Side-chain swaps in a minibinder designed against Halococcus TrkA

The target was the Halococcus potassium transporter TrkA, or possibly one domain of it: MVAVVVVVDRGGPIGGALASRIVDDTGQVIFLDGNEHAVERASDAGVDARTVDSSRAGVFDGDGIERADLGLVVSPEDGHNLLVGQFLRLRGVERVVGLVNDPANLDAFAGAGIEPVCATSTLTGVLDARRREPRVGVRSGTTETTVEPHETDEPSRTDDRERLRSDGGRVRPSG

The starting minibinder had this sequence: MSKKKKFSEKEKKKLISNILFVLRSNPIFDFEDIEFLIDLIEEFLGDPEFVKRLVKKIDFDDQEEDIEKIIEVLEEYL

Predicted complex (target, then binder):
């Protein structure tokens, strides 16, 4: 189990949200961002969030950083993620995972010893899968066969009674 | 004051080679990244004269020009 996680963002939407998930699960995360509003939102959610100057490597020398077992560099800027990730490894962070927004940069991250997560490939894959399927898991013998309509009180979900709808109006001669 | 972590010459050259690869392949760095990069190089190499020479070539006026100058200086290290 990773004991301490450092999450680094530069004003993007992912860092604070990710840190909030981690703190809810393990309670041991430090979130670093130069954007005061992002830091404030994460602090309000119970995260140990700290404002840093994103242009200076030395400000990442906070006491908790050298004890982190995992670094997550997840800003929208691949250059920032690469440089911060390399810095974290220099400081002794054993494992660093970097968000890669442009697939062209994947090799640079791997070459630097930073595990890449390609945002573009991941999201396009998921979106394309959703386009291809009427509903996730809707097929014979899939997880969708046990849909639990009772689990939510969301009235807006009533329009999702689509599994009751029949597309039988598209009757074709093949049988 | 010496840093607790020292890097071998092989490790230093590997880091510099990775940086050069990125700089040549994709100009993804803005001025904030260039400042961070200088700090990273200083920390990793521990060679203040090399860093001084690098900094003297960068004027923070044109990102592409600064990147080209950084590449030239880093290539000398290899």
């Amino acid at each position: 189990m990773v004991a301490v996680v450092v999450v680094v963002d530069r004003g993007g939407p992912i860092g604070g949200a990710l840190a909030s998930r981690i703190v809810d699960d393990t309670g041991q995360v430090i979130f670093l961002d130069g954007n005061e509003h992002a830091v404030e939102r994460a602090s309000d959610a119970g995260v140990d969030a700290r404002t840093v100057d994103s242009s200076r490597a030395g400000v990442f020398d906070g006491d908790g950083i050298e004890r982190a077992d995992l670094g997550l560099v997840v800003s929208p800027e691949d250059g920032h993620n690469l440089l911060v990730g390399q810095f974290l490894r220099l400081r002794g962070v054993e494992r660093v995972v970097g968000l890669v927004n442009d697939p062209a940069n994947l090799d640079a991250f791997a070459g630097a010893g930073i595990e890449p997560v390609c945002a573009t490939s991941t999201l396009t894959g998921v979106l394309d899968a959703r386009r291809r399927e009427p509903r996730v898991g809707v097929r014979s013998g899939t997880t969708e066969t046990t849909v639990e309509p009772h689990e939510t009180d969301e009235p807006s979900r009533t329009d999702d009674r689509e599994r009751l709808r029949s597309d039988g109006g598209r009757v074709r001669p093949s049988g | 004051m010496s840093k607790k972590k020292k890097f071998s010459e092989k490790e230093k050259k590997k880091l510099i080679s990775n940086i050069l690869f990125v700089l040549r392949s994709n100009p993804i760095f803005d001025f904030e990244d260039i400042e961070f990069l200088i700090d990273l190089i200083e920390e990793f190499l521990g060679d203040p004269e090399f860093v001084k020479r690098l900094v003297k070539k960068i004027d923070f006026d044109d990102q592409e020009e600064d990147i080209e100058k950084i590449i030239e200086v880093l290539e000398e290290y290899l």

The site combined a hydrophobic helical surface on the target (Phe60, Leu82, Leu83, Val84, Phe87, Leu90) with polar residues such as Arg10, Ser55, Arg56 and Arg91. The binder faced it with two helices and the loop between them. All structures were modeled, so every effect on binding is a prediction rather than a measurement. Each variant was compared with the reference, the best design up to that point. Residues belong to the binder unless assigned to the target.

1. Swapping glutamate 32 to aspartate and glutamate 43 to proline, both in the second helix, gave a predicted loss. The glutamates had formed salt bridges with target Arg10 and Arg91, respectively. Aspartate has less reach and proline can disrupt a helix, but the variant had no reliable modeled pose, so the cause remained uncertain.

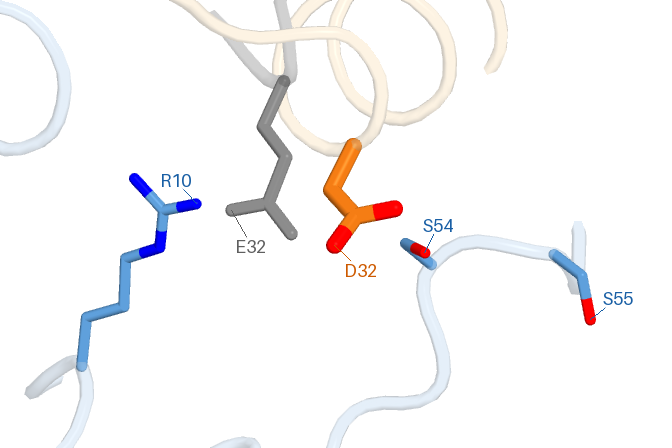
Glutamate 32 to aspartate near target Arg10, Ser54 and Ser55, with the old side chain gray, the new one orange and target residues blue. Only one of the repeated predictions is pictured each time, with dashes for its possible hydrogen bonds; the description keeps to bonds found in a majority of the models.

2. Changing asparagine 18 to serine in the first helix was predicted to weaken binding. Asparagine had grazed target Gln86, whereas serine rested against target Ala112. Elsewhere, Phe29 left target Leu83, and Phe36 and Asp39 lost polar bonds to target Ser55 and Arg56. The smaller side chain may have let the binder settle less favorably.

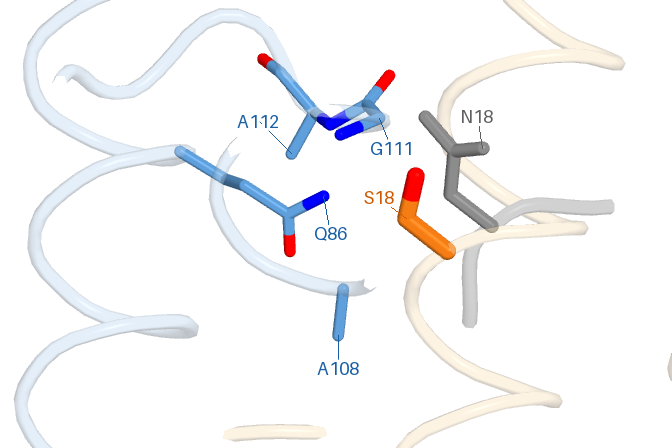
Asparagine 18 to serine, with target Gln86, Ala108, Gly111 and Ala112.

3. Proline 27 to valine in the loop, together with glutamate 35 to arginine in the second helix, produced a large predicted gain. Proline had made no lasting contact, but valine packed against target Asp78, Leu82 and Asn105. Arginine still lay against target Ser55, without glutamate's hydrogen bond. The added nonpolar packing offered a plausible explanation, although neither swap was tested alone. Both entered the new reference.

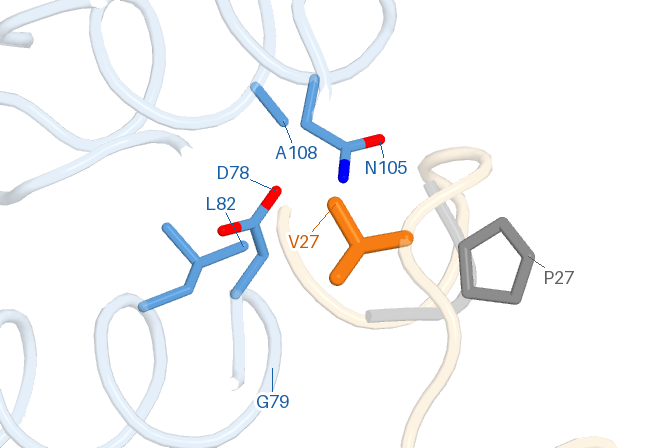
Proline 27 to valine, the old binder overlaid on the new pose, with target Asp78, Leu82 and Asn105.

4. With asparagine 18 to threonine and phenylalanine 29 to methionine, the variant ranked far lower. Threonine touched target Gln86 but lacked the backbone hydrogen bond that Asn18 made to it in this reference. In the loop, methionine kept target Leu83 and lost Gly79, which a flat ring may cover better. Either swap could have contributed.

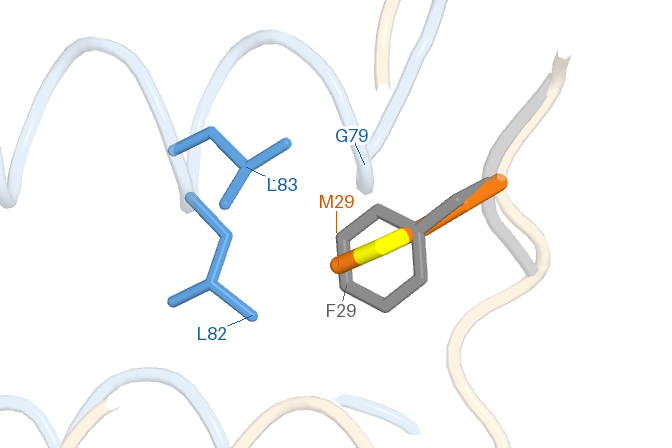
Phenylalanine 29 to methionine, with target Gly79, Leu82 and Leu83.

5. Phenylalanine 29 to glutamine, made alone, caused a large predicted loss. The ring had covered target Gly79 and Leu83, while glutamine found no stable partner, and Phe44 also came away from target Phe87. This suggested that a polar amide was a poor substitute for an aromatic ring on this nonpolar patch.

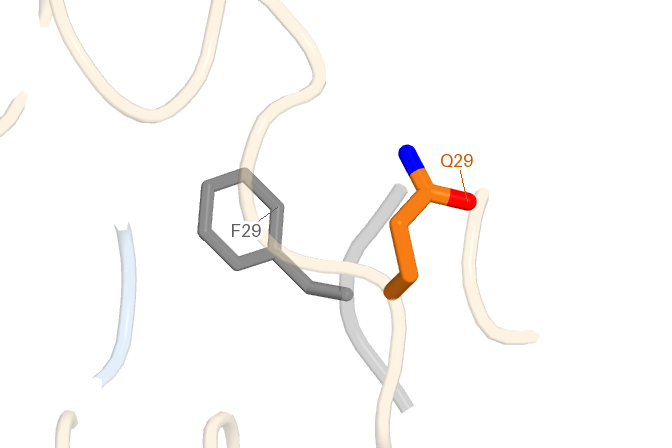
Phenylalanine 29 to glutamine, the old binder overlaid on the new pose, with no target residue near enough to draw.

6. Changing valine 27 to glutamine was predicted to weaken binding greatly. Glutamine stayed against target Asp78 and Asn105 and formed hydrogen bonds to Asn105 and the Gly79 backbone, but it gave up target Leu82. Such bonds must repay the cost of stripping water from polar groups, and here they apparently did not replace valine's hydrophobic contact.

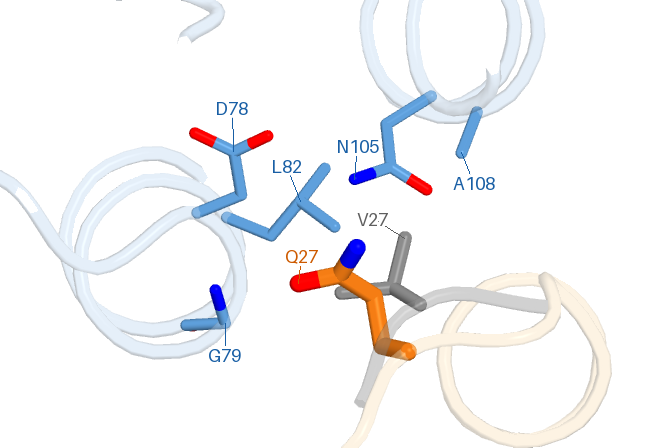
Valine 27 to glutamine, with target Asp78, Gly79, Leu82 and Asn105.

7. Phenylalanine 36 to histidine and phenylalanine 44 to aspartate, both in the second helix, left the ranking essentially unchanged. Phe36 had nestled among target residues including Phe60, Leu83, Val84 and Phe87, while Phe44 lay on target Phe87, Leu90 and Arg91. Their replacements made almost no contact. The binder shifted, bringing Glu11 and Lys14 onto target Leu90 and Val22 onto target Leu83. The new pose may have compensated, but the contacts did not readily explain the tie. The reference was kept.

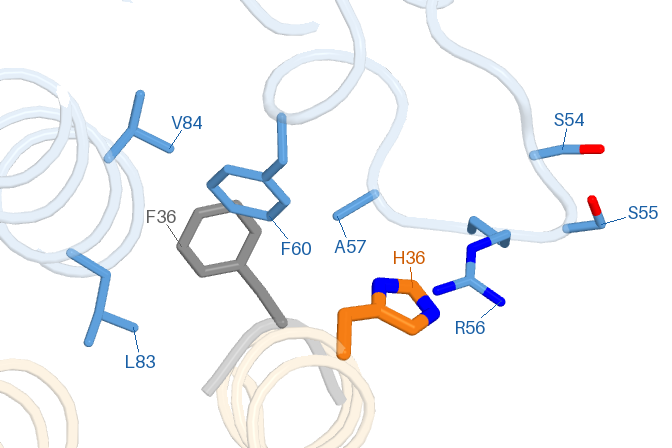
Phenylalanine 36 to histidine, with target Ser55, Ala57, Phe60, Leu83 and Val84.

8. A predicted loss followed the loop swap of serine 25 to tyrosine. Serine had only brushed target Ala108, whereas tyrosine packed on both Asp107 and Ala108. However, Phe21 lost target Ala108 and Val27 lost target Asp78, so the bulky ring seemed to gain its contacts at its neighbors' expense.

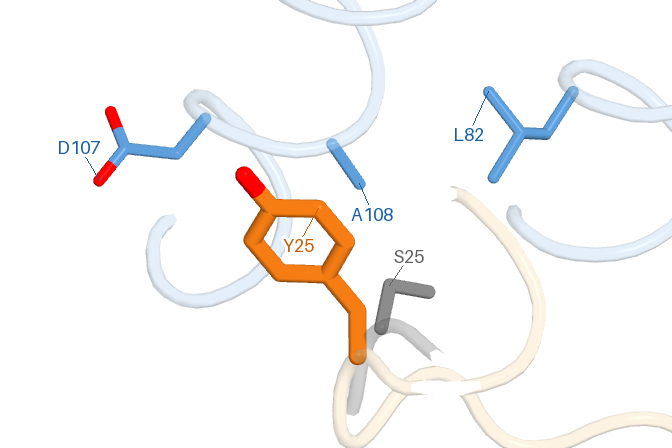
Serine 25 to tyrosine, with target Leu82, Asp107 and Ala108.

9. The variant carrying phenylalanine 36 to tryptophan ranked lower. Tryptophan kept target Phe60 and Val84 and reached Ser54, but lost the packing on Leu83 and Phe87 and the backbone hydrogen bond to Ser55. The Glu32 salt bridge to target Arg10 also disappeared. The larger ring probably could not seat itself in the same pocket.

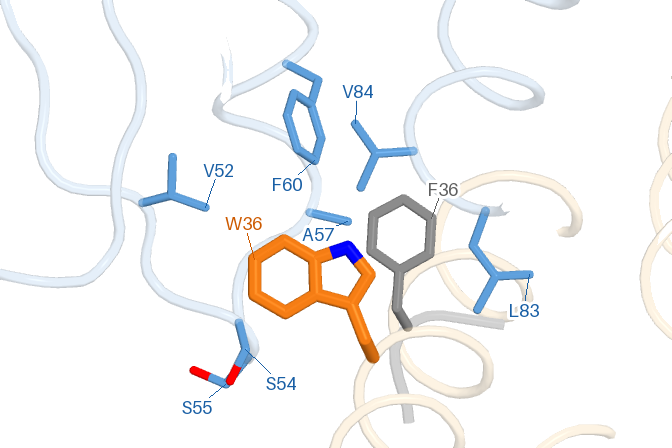
Phenylalanine 36 to tryptophan, with target Ser54, Ser55, Phe60, Leu83 and Val84.

10. Leucine 15 to asparagine, in the first helix, was predicted to strengthen binding greatly. Leucine had packed on target Leu90, yet asparagine held no steady contact. Instead, Val22, Arg35 and Glu43 gained packing on target Gln86, Arg56 and Phe87, respectively, and Glu32 no longer sat near the like charge of target Asp53. Removing leucine may have let the helices settle better, an indirect effect at most. This variant became the reference.

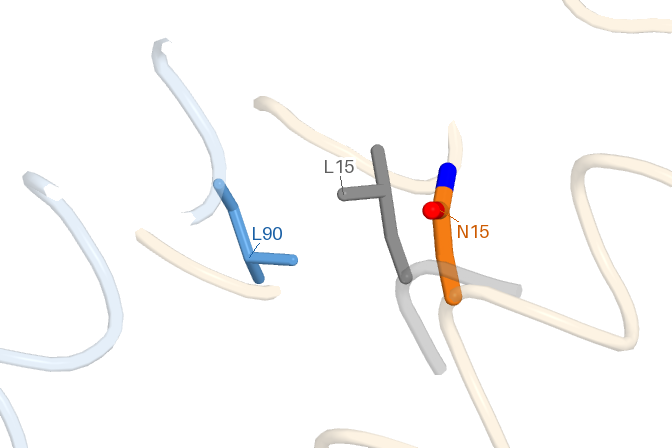
Leucine 15 to asparagine, with target Leu90.

11. Aspartate 33 to lysine and arginine 35 to serine, in the second helix, together gave a large predicted loss. Lysine paired with target Glu77, but put a positive charge beside target Arg10 where aspartate had formed a salt bridge. Asp30 lost its bridge to that arginine too. Serine gave up most of Arg35's contact with target Ser55 and Arg56. Repulsion and lost packing were both plausible causes.

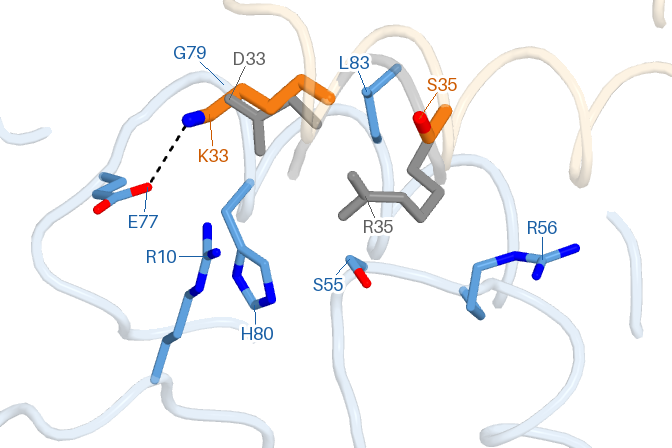
Aspartate 33 to lysine and arginine 35 to serine, with target Arg10, Ser55, Arg56 and Glu77.

12. Serine 2 to threonine, near the N-terminus, combined with glutamate 43 to aspartate, was predicted to weaken binding. Position 2 had hardly touched the target. Aspartate preserved both the salt bridge to target Arg91 and the packing on Phe87, but neighboring Phe44 lost those same target residues. The shorter acid may have held its bridge at a cost to nearby packing, though its effect was not isolated.

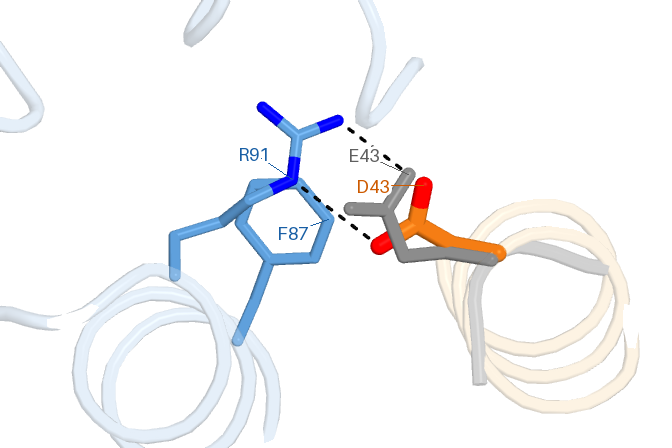
Glutamate 43 to aspartate, with target Phe87 and Arg91.

13. Asparagine 26 to glutamate made no appreciable difference to predicted binding. Both side chains merely skimmed target Asn105, suggesting that this loop position was exposed enough to tolerate a charge without benefiting from it. The swap was not carried forward.

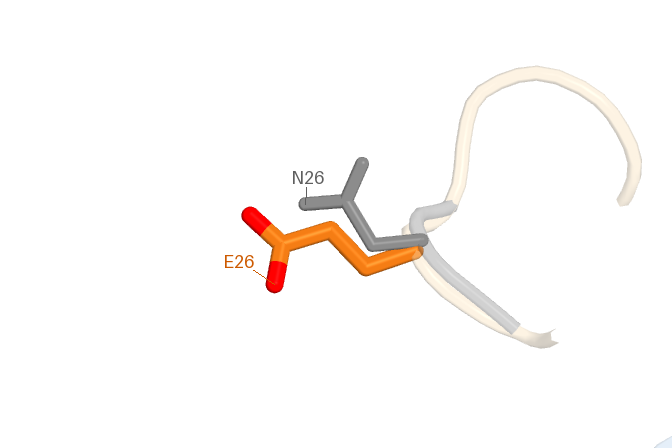
Asparagine 26 to glutamate, with no target residue within drawing range.

14. Pairing aspartate 33 to glutamate with glutamate 43 to glutamine lowered the ranking. Glu33 kept the bridge to target Arg10, but left Leu83 and approached the like charge of target Glu77. Neutral Gln43 lost the bridge to target Arg91, and Asp39 lost its own to target Arg56. Both swaps plausibly worsened the charge match.

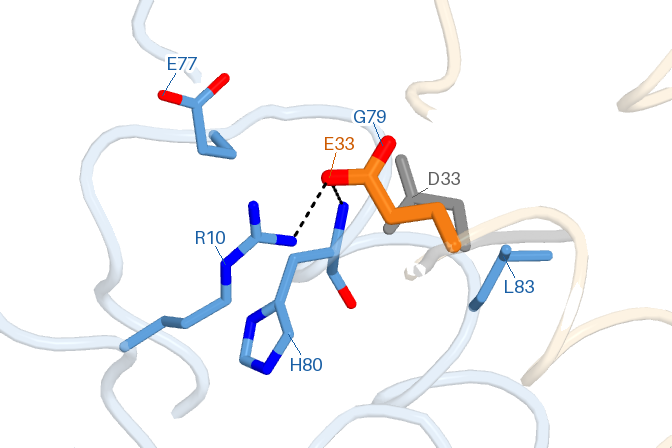
Aspartate 33 to glutamate, with target Arg10, Glu77, His80 and Leu83.

15. Valine 27 to methionine with phenylalanine 44 to glutamine ranked far lower. Methionine retained valine's partners and added target Gly79 and Phe109, while glutamine kept target Leu90 but lost Phe87 and Arg91. Losing the ring may have outweighed the added packing, or methionine may have fitted poorly. The tie in variant 7, which also lacked Phe44 but bound in a shifted pose, cautioned against blaming position 44 alone.

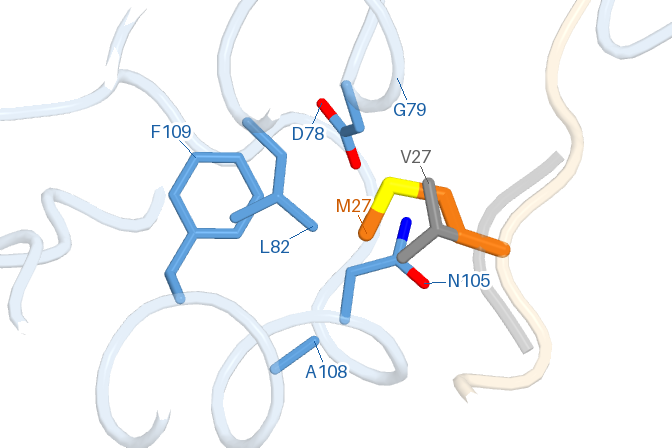
Valine 27 to methionine, with target Asp78, Gly79, Leu82, Asn105 and Phe109.

16. A large predicted loss came from isoleucine 19 to valine in the first helix and aspartate 30 to alanine in the loop. Position 19 only grazed target Gln86 before and after. Alanine removed a salt bridge to target Arg10, and the Glu32 bridge went with it. Weaker charge pairing seemed likely to matter, although Asn18 and Val22 also lost their hold on target Gln86.

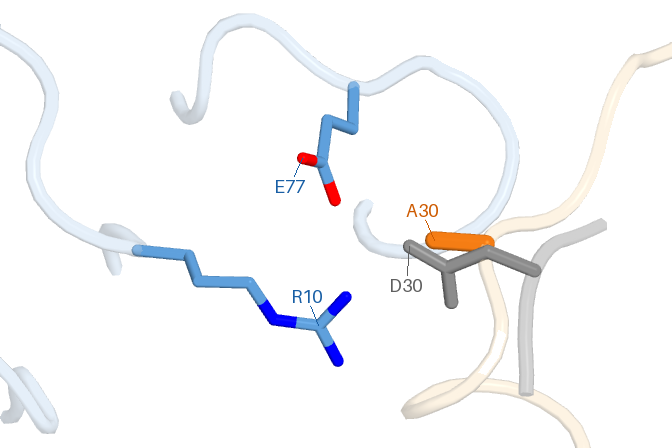
Aspartate 30 to alanine, with target Arg10 and Glu77.

17. Aspartate 39 to proline, within the second helix, sharply weakened predicted binding. Aspartate had formed a salt bridge with target Arg56 and a hydrogen bond to the Ala57 backbone, whereas proline only packed on Ala57. Glu32 and Arg35 also left target Ser55. Proline probably both removed the polar anchor and distorted the helix.

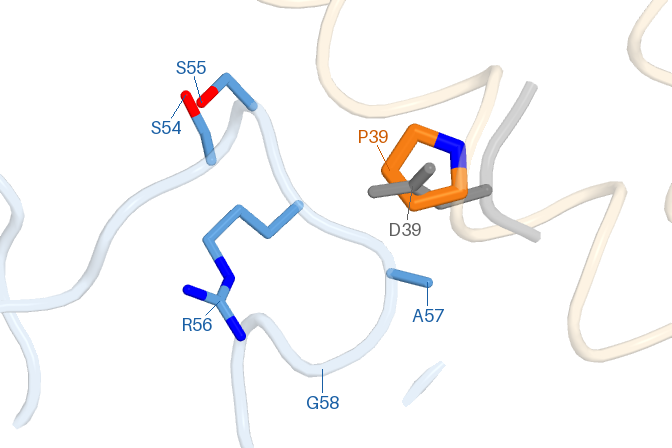
Aspartate 39 to proline, with target Ser55, Arg56, Ala57 and Gly58.

18. Phenylalanine 36 to tryptophan, now made in the reference carrying Asn15, gave a large predicted loss. Tryptophan hydrogen-bonded to the backbone of target Ser54 but lost Ser55, Leu83, Val84 and Phe87, while the Asp39 bridge to target Arg56 broke. As in variant 9, the ring appeared too large for the pocket.

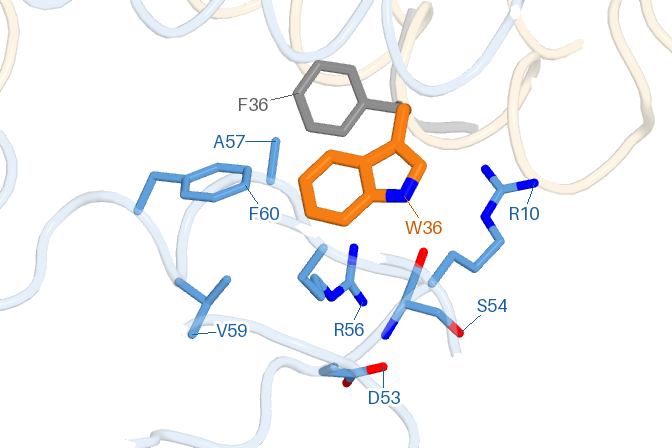
Phenylalanine 36 to tryptophan, with target Ser54, Arg56, Ala57 and Phe60.

Variant 10 was the best design overall, ranking far above the start with a confidently modeled interface. It carried leucine 15 to asparagine, proline 27 to valine and glutamate 35 to arginine: MSKKKKFSEKEKKKNISNILFVLRSNVIFDFEDIRFLIDLIEEFLGDPEFVKRLVKKIDFDDQEEDIEKIIEVLEEYL

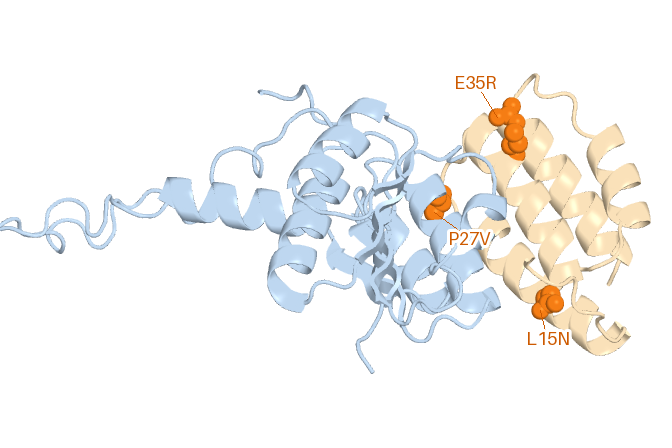
The final complex, with the target pale blue, the binder pale orange and the side chains that differ from the start as orange spheres.

The predictions favored a hydrophobic center with well-fitted side chains: compact Val27 against target Leu82, aromatic Phe29 over target Gly79 and Leu83, and Phe36 in the pocket by target Phe60 and Val84. Leu40 and Phe44 covered target Phe87, although a shifted pose did about as well without Phe36 and Phe44. Around this center, the better designs placed acids opposite the target's arginines, with Asp30, Glu32 and Asp33 at Arg10, Asp39 at Arg56 and Glu43 at Arg91. They also kept Asn18 near target Gln86, preferred asparagine to leucine at position 15, and carried Arg35, whose separate contribution was unresolved. The models disfavored glutamine at positions 27 and 29, bulkier rings at 25 and 36, and variants that put proline in the second helix or removed or reversed a charge facing target Arg10. A new contact was no assurance of a predicted gain, especially when neighboring contacts were lost.